# Editing a minibinder against a DNA repair methyltransferase

The target is the methylated-DNA--protein-cysteine methyltransferase of Endozoicomonas montiporae.

Target sequence: MTLFHKYLNTPVGRFKLVADQEHLLAGYWVQSADDRSSFDLSQLSDEHPILNRAGIEMQEYMQGKRRSFDVPVKPEGTLFQKQVWQKLLEIPYGATVSYSELASSINNPKASRAVGAAVGKNPLLVFIPCHRVIGSSGALTGYAGGLEAKKWLLTLENP

Starting binder sequence: DRRLDFSEDDDDLFDELFFELFSQPEFADAVADDDEEFLANLSDGEFRDYFYYLLQRILRKYQRQ

Computed backbone of the complex, before any changes:
Amino acid sequence: MTLFHKYLNTPVGRFKLVADQEHLLAGYWVQSADDRSSFDLSQLSDEHPILNRAGIEMQEYMQGKRRSFDVPVKPEGTLFQKQVWQKLLEIPYGATVSYSELASSINNPKASRAVGAAVGKNPLLVFIPCHRVIGSSGALTGYAGGLEAKKWLLTLENP
Amino acid sequence: DRRLDFSEDDDDLFDELFFELFSQPEFADAVADDDEEFLANLSDGEFRDYFYYLLQRILRKYQRQ
């Protein structure tokens, strides 16, 4: 199976997109210009239709011109993880939920900790909006892209 | 009162620490994908023991280098 990647510059850092022929599979912030974590998994591509579409939509989102994404995504994971990630997609632009509220939305209100683990494993940052999940105290908690990125995204969505 | 053994405030802080740390990919990988159902069924005390166990495993991994 052949995977392709593309890098984007965003206001809060360099972002890597990974796709197969038909779907976006991953999106995440990279800490350096030279990301070697997936040399054998993907090839740089400037002409890939899914990557180009995702790049345009990300730019529009970062400019405040887009509130939702149309690019097809296919996050890999367990059935529980996919259930959580699907509920993340249902959190409206500009809204936030707690980990316990998210657990209730999948009809397992005692599973907030398991939900937290699944949220932390989201392979598609921004496109699956895990930045919209916060602690029940109102604390931002963590974010795989870092707290600066999370604050930036939340401020973009609700200035 | 419920504060004697399982303070709601203490559990909330522990949960928030878990969410903050394990939102990072290298730490999130320490929670096995098939452990998610197990994690959902832990009592608060069992969760604290599990979290402590995960931290010890992560520390041992770095000490072996």
């Amino acid at each position: 199976m052949t995977l392709f990647h593309k890098y984007l510059n965003t206001p809060v850092g360099r972002f890597k997109l990974v796709a197969d022929q038909e779907h976006l599979l991953a999106g995440y912030w990279v800490q350096s210009a030279d990301d070697r974590s997936s040399f054998d998994l993907s090839q740089l591509s400037d002409e890939h239709p899914i990557l180009n579409r995702a790049g345009i939509e990300m730019q529009e989102y970062m400019q405040g011109k887009r509130r939702s994404f149309d690019v097809p995504v296919k996050p890999e994971g367990t059935l529980f993880q996919k259930q959580v990630w699907q509920k993340l997609l249902e959190i409206p632009y500009g809204a936030t939920v707690s980990y316990s509220e998210l657990a209730s939305s999948i009809n397992n209100p005692k599973a907030s900790r398991a939900v937290g683990a699944a949220v932390g494993k989201n392979p598609l940052l921004v496109f699956i909006p895990c930045h919209r999940v916060i602690g029940s105290s109102g604390a931002l908690t963590g974010y795989a892209g870092g707290l600066e990125a999370k604050k930036w995204l939340l401020t973009l969505e609700n200035p | 009162d419920r504060r004697l053994d399982f303070s709601e405030d203490d559990d909330d802080l522990f949960d928030e620490l878990f969410f903050e740390l394990f939102s990072q990919p290298e730490f999130a990988d320490a929670v096995a994908d098939d452990d998610e159902e197990f994690l959902a069924n832990l009592s608060d005390g069992e969760f604290r023991d599990y979290f402590y166990y995960l931290l010890q495993r992560i520390l041992r991994k770095y000490q072996r280098q």

Every structure and binding outcome here is a computed prediction, with no affinity experiment behind it.

## Acidic side chains and their neighbors

Binder residue D44, in helix 4, forms a salt bridge with the target's R113. Does D44K make the binder less effective than the starting design, our first baseline?

Prediction: Yes, less effective. The mutant has no reliable docked position. Lysine likely replaces attraction to the arginine with repulsion.

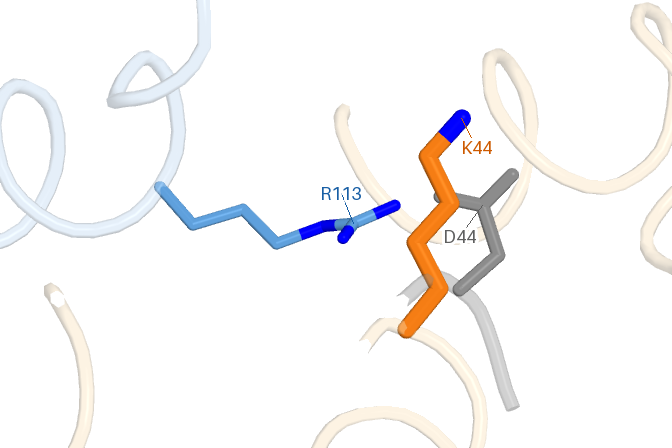
D44K beside R113, with the old side chain in gray, the new one in orange and target residues in blue. The close-ups each come from a single predicted structure, whose polar contacts are dashed; the description keeps to bonds found in a majority of the models.

In helix 3, D33 touches the target's T78, hydrogen-bonds to Q81 and forms a salt bridge with K121, while loop residue S43 grazes R113. What would you expect D33H with S43Y to do to binding?

Prediction: Probably weaken it greatly. The placement becomes uncertain. Losing aspartate's charge is a plausible cause, though the bulky tyrosine could also contribute.

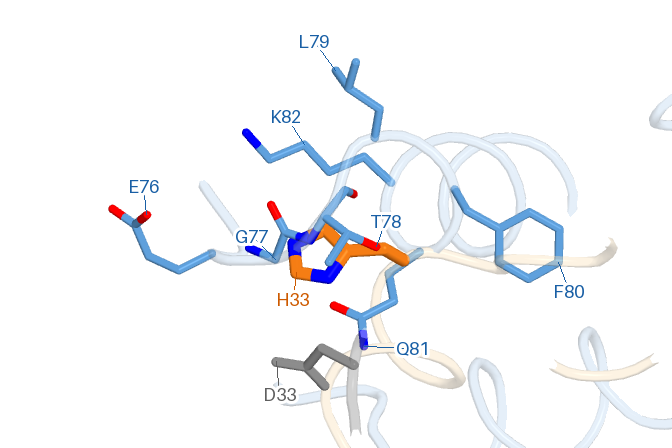
D33H laid onto the earlier design's pose, near target residues T78, Q81 and K121's neighboring stretch E76 to K82.

S23, in helix 1, lies against the target's G142 and Y143 and hydrogen-bonds to the Y143 backbone. F47, in helix 4, rests on R113. Do S23A and F47M together damage binding?

Prediction: They do; binding suffers. No dependable complex emerges, and the effects of losing a hydroxyl and an aromatic ring cannot be separated.

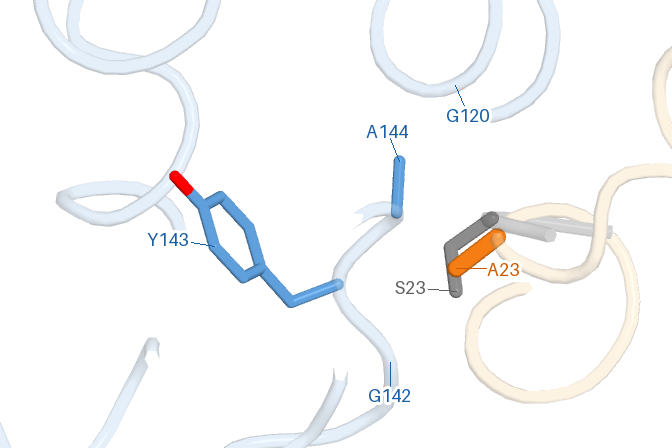
S23A with the target's G120, G142, Y143 and A144.

D15, in helix 1, both leans on the target's R113 and forms a salt bridge with it. Does D15L make the binder less effective?

Prediction: Yes, less effective, and its position is unsettled. Leucine offers a greasy surface but no charge, which suggests that simple contact is not enough here.

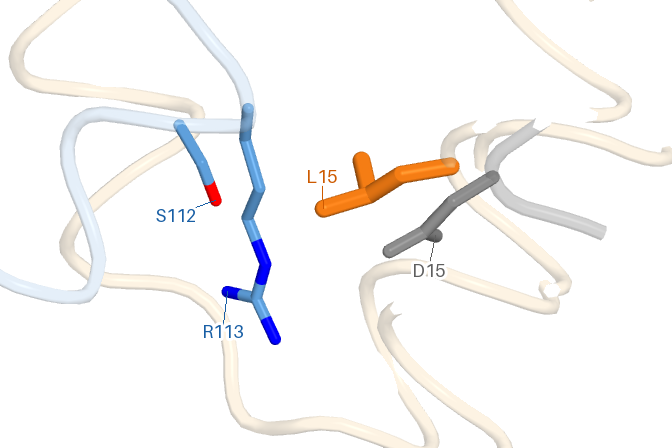
D15L near the target's S112 and R113.

Asparagine is much closer in shape to that same aspartate beside R113. What should D15N do to binding?

Prediction: Probably weaken it. Again the binder finds no convincing fit. Since asparagine keeps the size and can still hydrogen-bond, both mutants point to the negative charge as what matters.

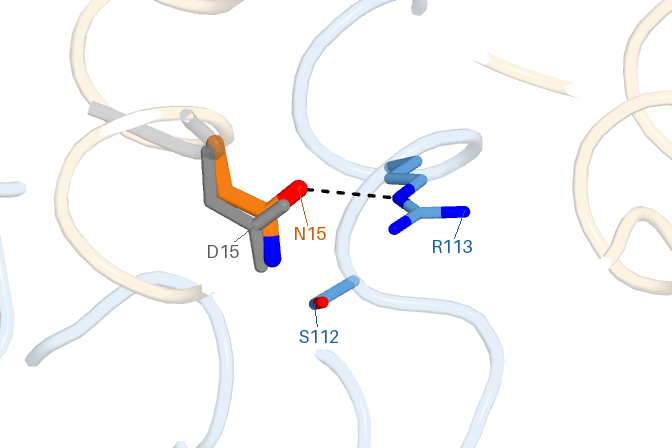
D15N near the target's S112 and R113.

## Along the target helix from S112 to K121

The binder's F22, in helix 1, only brushes the target's G120. Does F22M damage binding?

Prediction: It doesn't; binding improves. M22 settles against the target's G116 and A117, and the binder's E36 adds contact with T78. Those small target residues leave a shallow surface that flexible methionine probably follows better than a rigid ring. This mutant becomes the baseline.

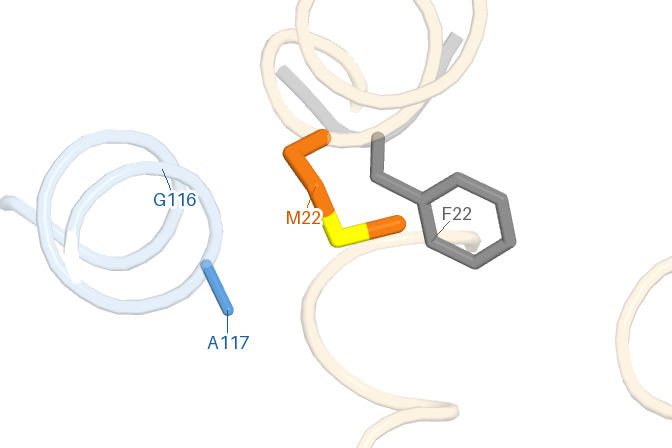
F22M with the target's G116 and A117.

M22 now covers the target's G116 and A117, while Y62, in helix 4, has no lasting target contact. Does M22F with Y62R make the binder less effective?

Prediction: Yes, less effective. The restored phenylalanine again just skims G120, the binder's E36 loses its packing against T78, and R62 makes no steady contact. This mirrors the previous mutant, so position 22 is the likelier cause.

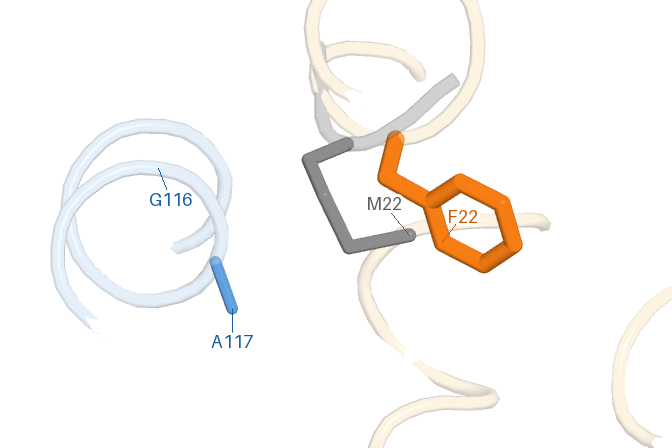
M22F with the target's G116 and A117.

A40, in helix 3, touches the target's A111. What would you expect from A40I?

Prediction: Probably little change in binding. Isoleucine reaches A114 as well as A111, but the binder's L39 loses touch with R113. The gain and loss may cancel, and the baseline keeps alanine.

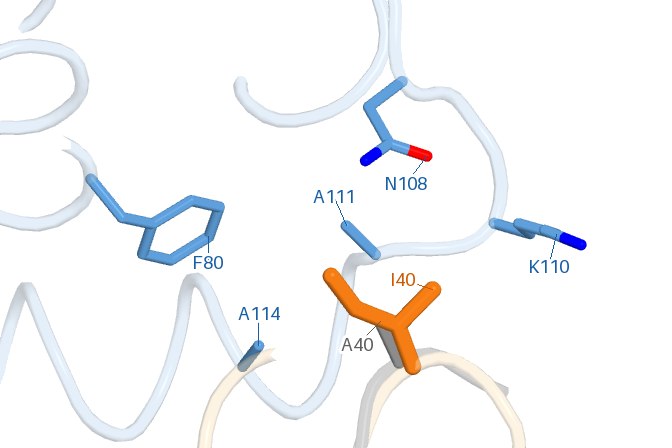
A40I among the target's F80, N108, K110, A111 and A114.

Back to D33, which engages the target's T78, Q81 and K121. Does D33Q, on its own, damage binding?

Prediction: It does; binding suffers. Glutamine only grazes those residues, with neither the hydrogen bond nor the salt bridge, and the binder's L39 slips off R113. A short, negative side chain seems to suit this spot, consistent with the earlier histidine mutant.

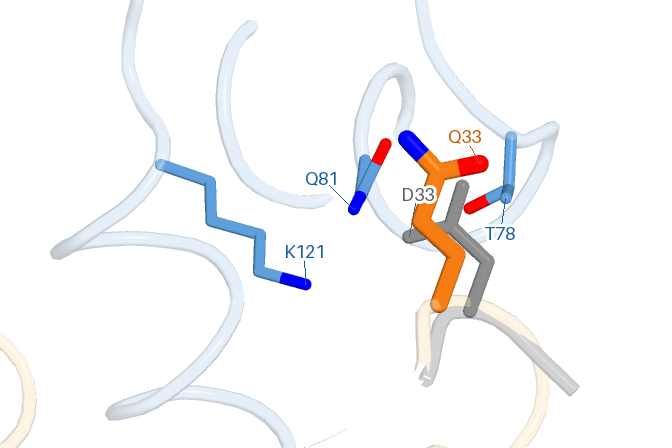
D33Q with the target's T78, Q81 and K121.

The binder's F18, in helix 1, and F47 both lie against the target's R113. Do F18M and F47L together make it less effective?

Prediction: Yes, far less effective, with no trustworthy placement. Aromatic faces interact well with arginine's flat, charged end, and methionine and leucine may be poor stand-ins. Either edit could account for the loss.

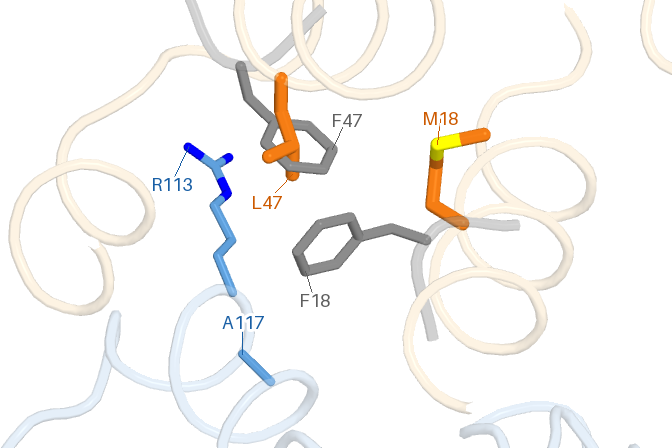
F18M and F47L with the target's R113 and A117.

L39, in helix 3, contacts the target's R113 and A114. What should L39Y do to binding?

Prediction: Probably weaken it. Tyrosine keeps those partners and adds A117. The binder's F18 also reaches A117, and its A28 and V31 gain contacts with K121. However, E16 loses a hydrogen bond to the target's S137, M22 leaves G116, and D33 leaves T78. The larger ring may shift the binder enough to spoil better interactions elsewhere.

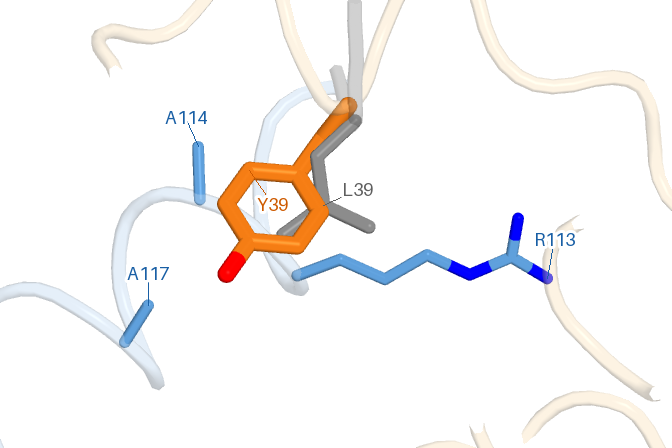
L39Y with the target's R113, A114 and A117.

F18 rests on the target's R113, and D29, in helix 2, lightly touches K121. Does F18Q with D29Y damage binding?

Prediction: It does; binding suffers badly. The docking becomes unreliable. The pair removes a ring beside arginine and a negative charge near lysine, and either loss could matter.

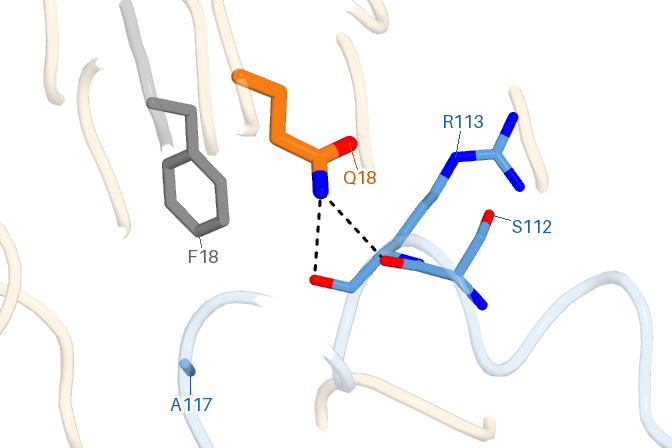
F18Q near the target's S112, R113 and A117.

## Helices 1 and 2 and the target's loops

E20, in helix 1, contacts the target's T141, and A28, in helix 2, sits against G120. Do E20S and A28R make the binder less effective?

Prediction: No, more effective. S20 still touches T141, while R28 and the binder's M22 now lie against K121. Meanwhile F18 loses R113, M22 loses G116, and S23 gives up its hydrogen bond to Y143. This reshuffling does not clearly explain the gain or assign it to one edit. Both join the baseline.

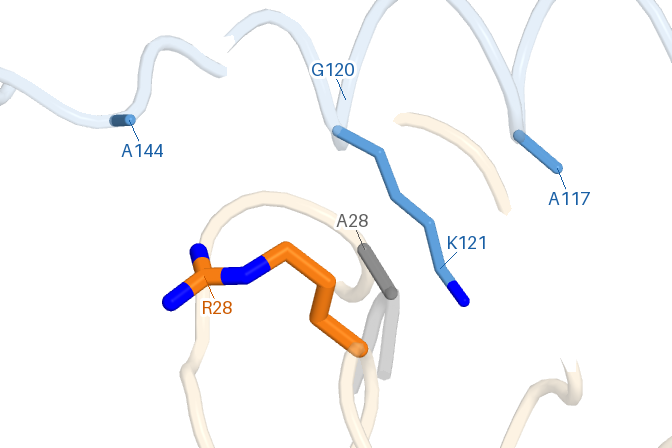
A28R with the target's A117, G120, K121 and A144.

R28 now leans on the target's K121, while loop residue F6 has no steady target contact. What would you expect F6M with R28A to do?

Prediction: Probably little to binding. M6 makes no lasting contact, and A28 returns to G120. The contacts just lost by the binder's F18, M22 and S23 come back, but F19 leaves R113 and M22 leaves K121. Arginine therefore looks dispensable, hinting that E20S helped earlier, although F6M clouds the comparison. The baseline is unchanged.

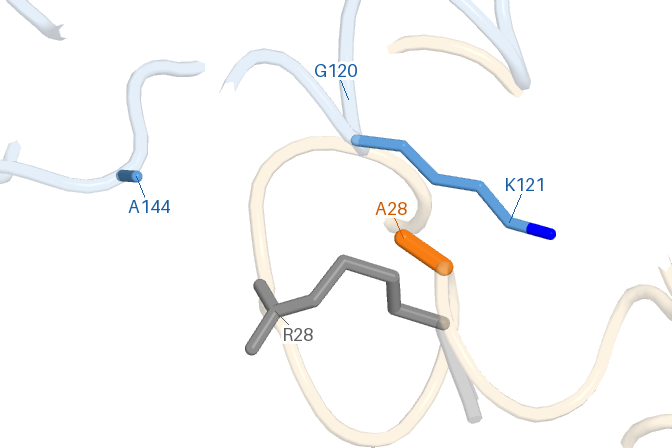
R28A with the target's G120, K121 and A144.

E16, in helix 1, touches the target's G135 and T141 and hydrogen-bonds to the backbone of S136 and S137 and to the S137 side chain. F47 rests on R113. Does E16A with F47M damage binding?

Prediction: It does; binding suffers severely. No credible docked arrangement remains. Alanine cannot reproduce glutamate's hydrogen bonds to this loop, but F47M was also in an earlier weakened mutant and may share the blame.

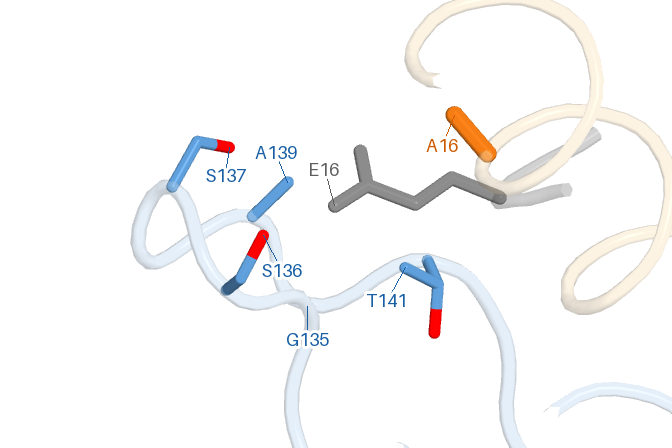
E16A with the target's G135, S136, S137, A139 and T141.

In the current baseline, S23 touches the target's G142 and Y143 without hydrogen-bonding to them. Does S23G make the binder less effective?

Prediction: No, more effective. Glycine only skims G142, Y143 and A144, and the binder's E36 loses its hydrogen bond to Q81. The contacts don't explain the improvement, though dropping the side chain might ease the fit against the loop. S23G is carried forward.

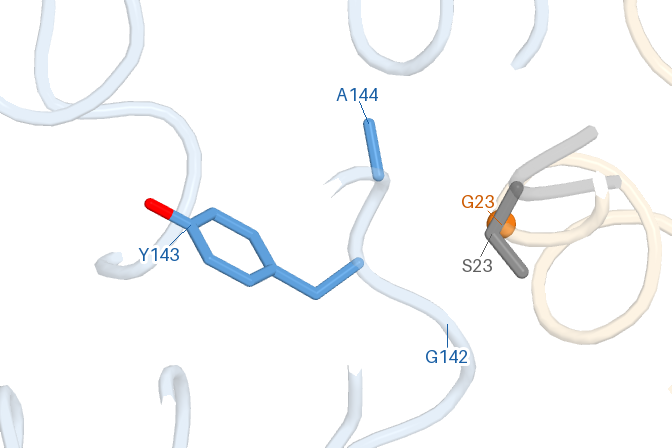
S23G with the target's G142, Y143 and A144.

## Helices 3 and 4

In helix 3, D34 has no steady target contact, while E36 hydrogen-bonds to the target's T78 and lies against T78 and F80. What should D34S with E36I do to binding?

Prediction: Probably strengthen it. I36 nestles among the target's F80, A114, A117, A118 and K121. The binder's D33 gains contact with Q81 and its E37 with F80, while S34 still has no regular partner. This mostly nonpolar patch plausibly suits isoleucine better than glutamate, although E36I is not tested alone. Both edits enter the baseline.

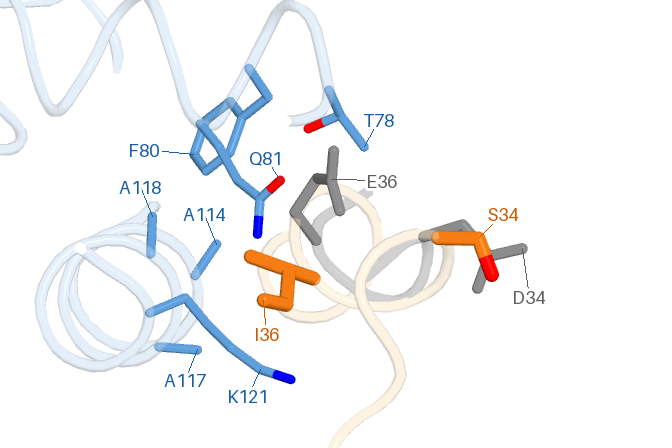
E36I and D34S with the target's T78, F80, Q81, A114, A117, A118 and K121.

Also in helix 3, F38 makes no lasting target contact and A40 touches the target's A111. Does F38A with A40I damage binding?

Prediction: It doesn't; binding is about the same. A38 has no steady contact either, and I40 spreads across F80, A111 and A114. As before, extra contact at position 40 brings no clear benefit, so neither edit is kept.

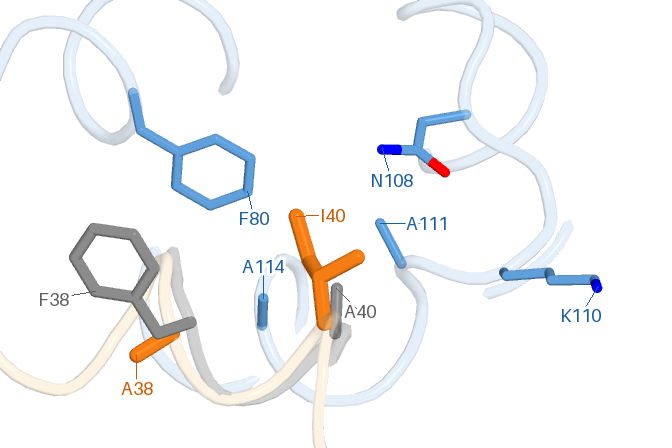
A40I and F38A with the target's F80, N108, K110, A111 and A114.

D11, in helix 1, grazes the target's R113, and F47 lies against it. Do D11T and F47S make the binder less effective?

Prediction: Yes, far less effective. T11 still grazes R113, S47 hydrogen-bonds to it, and the binder's F14 and F18 move against it, while D33 gains contact with T78. But E16 loses G135 and its hydrogen bonds to the S136 and S137 backbone. Removing the ring may let the binder shift away from that loop, though D11T also takes a negative charge from near the arginine.

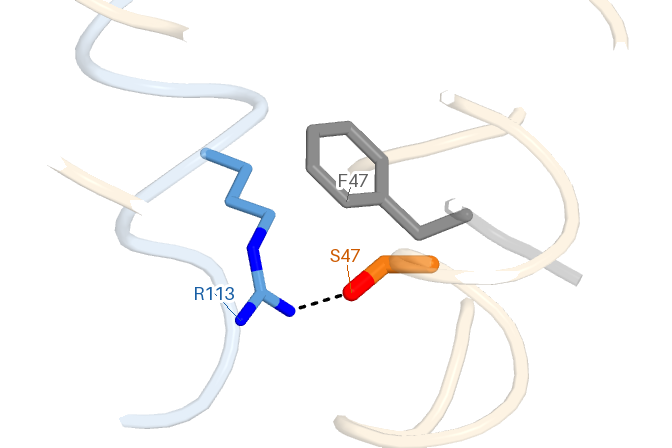
F47S beside the target's R113.

## What this target wants

The best design is the baseline reached with D34S and E36I, which also carries E20S, F22M, S23G and A28R. It has a confidently modelled interface and is predicted to bind far better than the starting design.

Final binder sequence: DRRLDFSEDDDDLFDELFFSLMGQPEFRDAVADSDIEFLANLSDGEFRDYFYYLLQRILRKYQRQ

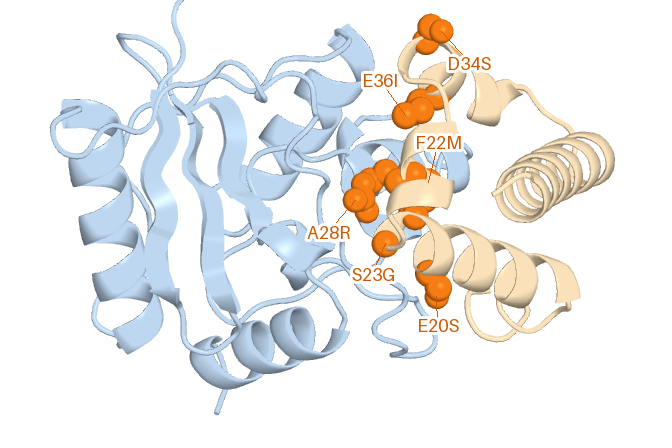
The final complex, with the target in pale blue, the binder in pale orange and side chains that differ from the start as orange spheres.

The predictions favor acidic partners for the target's positive charges: aspartates at binder positions 15 and 44 for R113, and at 33 for K121 and nearby Q81. They also favor keeping F18, F47 and the loop-binding E16, although these were only changed in pairs. F19, never edited, spans the target's Y99, S112, R113, G116 and T141.

Along the target's alanine- and glycine-rich helix, the predictions favor medium-sized nonpolar side chains: methionine at 22, leucine at 39 and probably isoleucine at 36. Near the T141 to A144 loop, glycine is preferred to serine at 23, and serine fits at 20. Positions 28 and 40 appear tolerant.

The changes to avoid, on these predictions, are neutralizing or reversing the salt bridges, placing phenylalanine at 22 or tyrosine at 39, and pulling E16 away from the target's S136 and S137. Additional contacts alone are a poor guide to better predicted binding.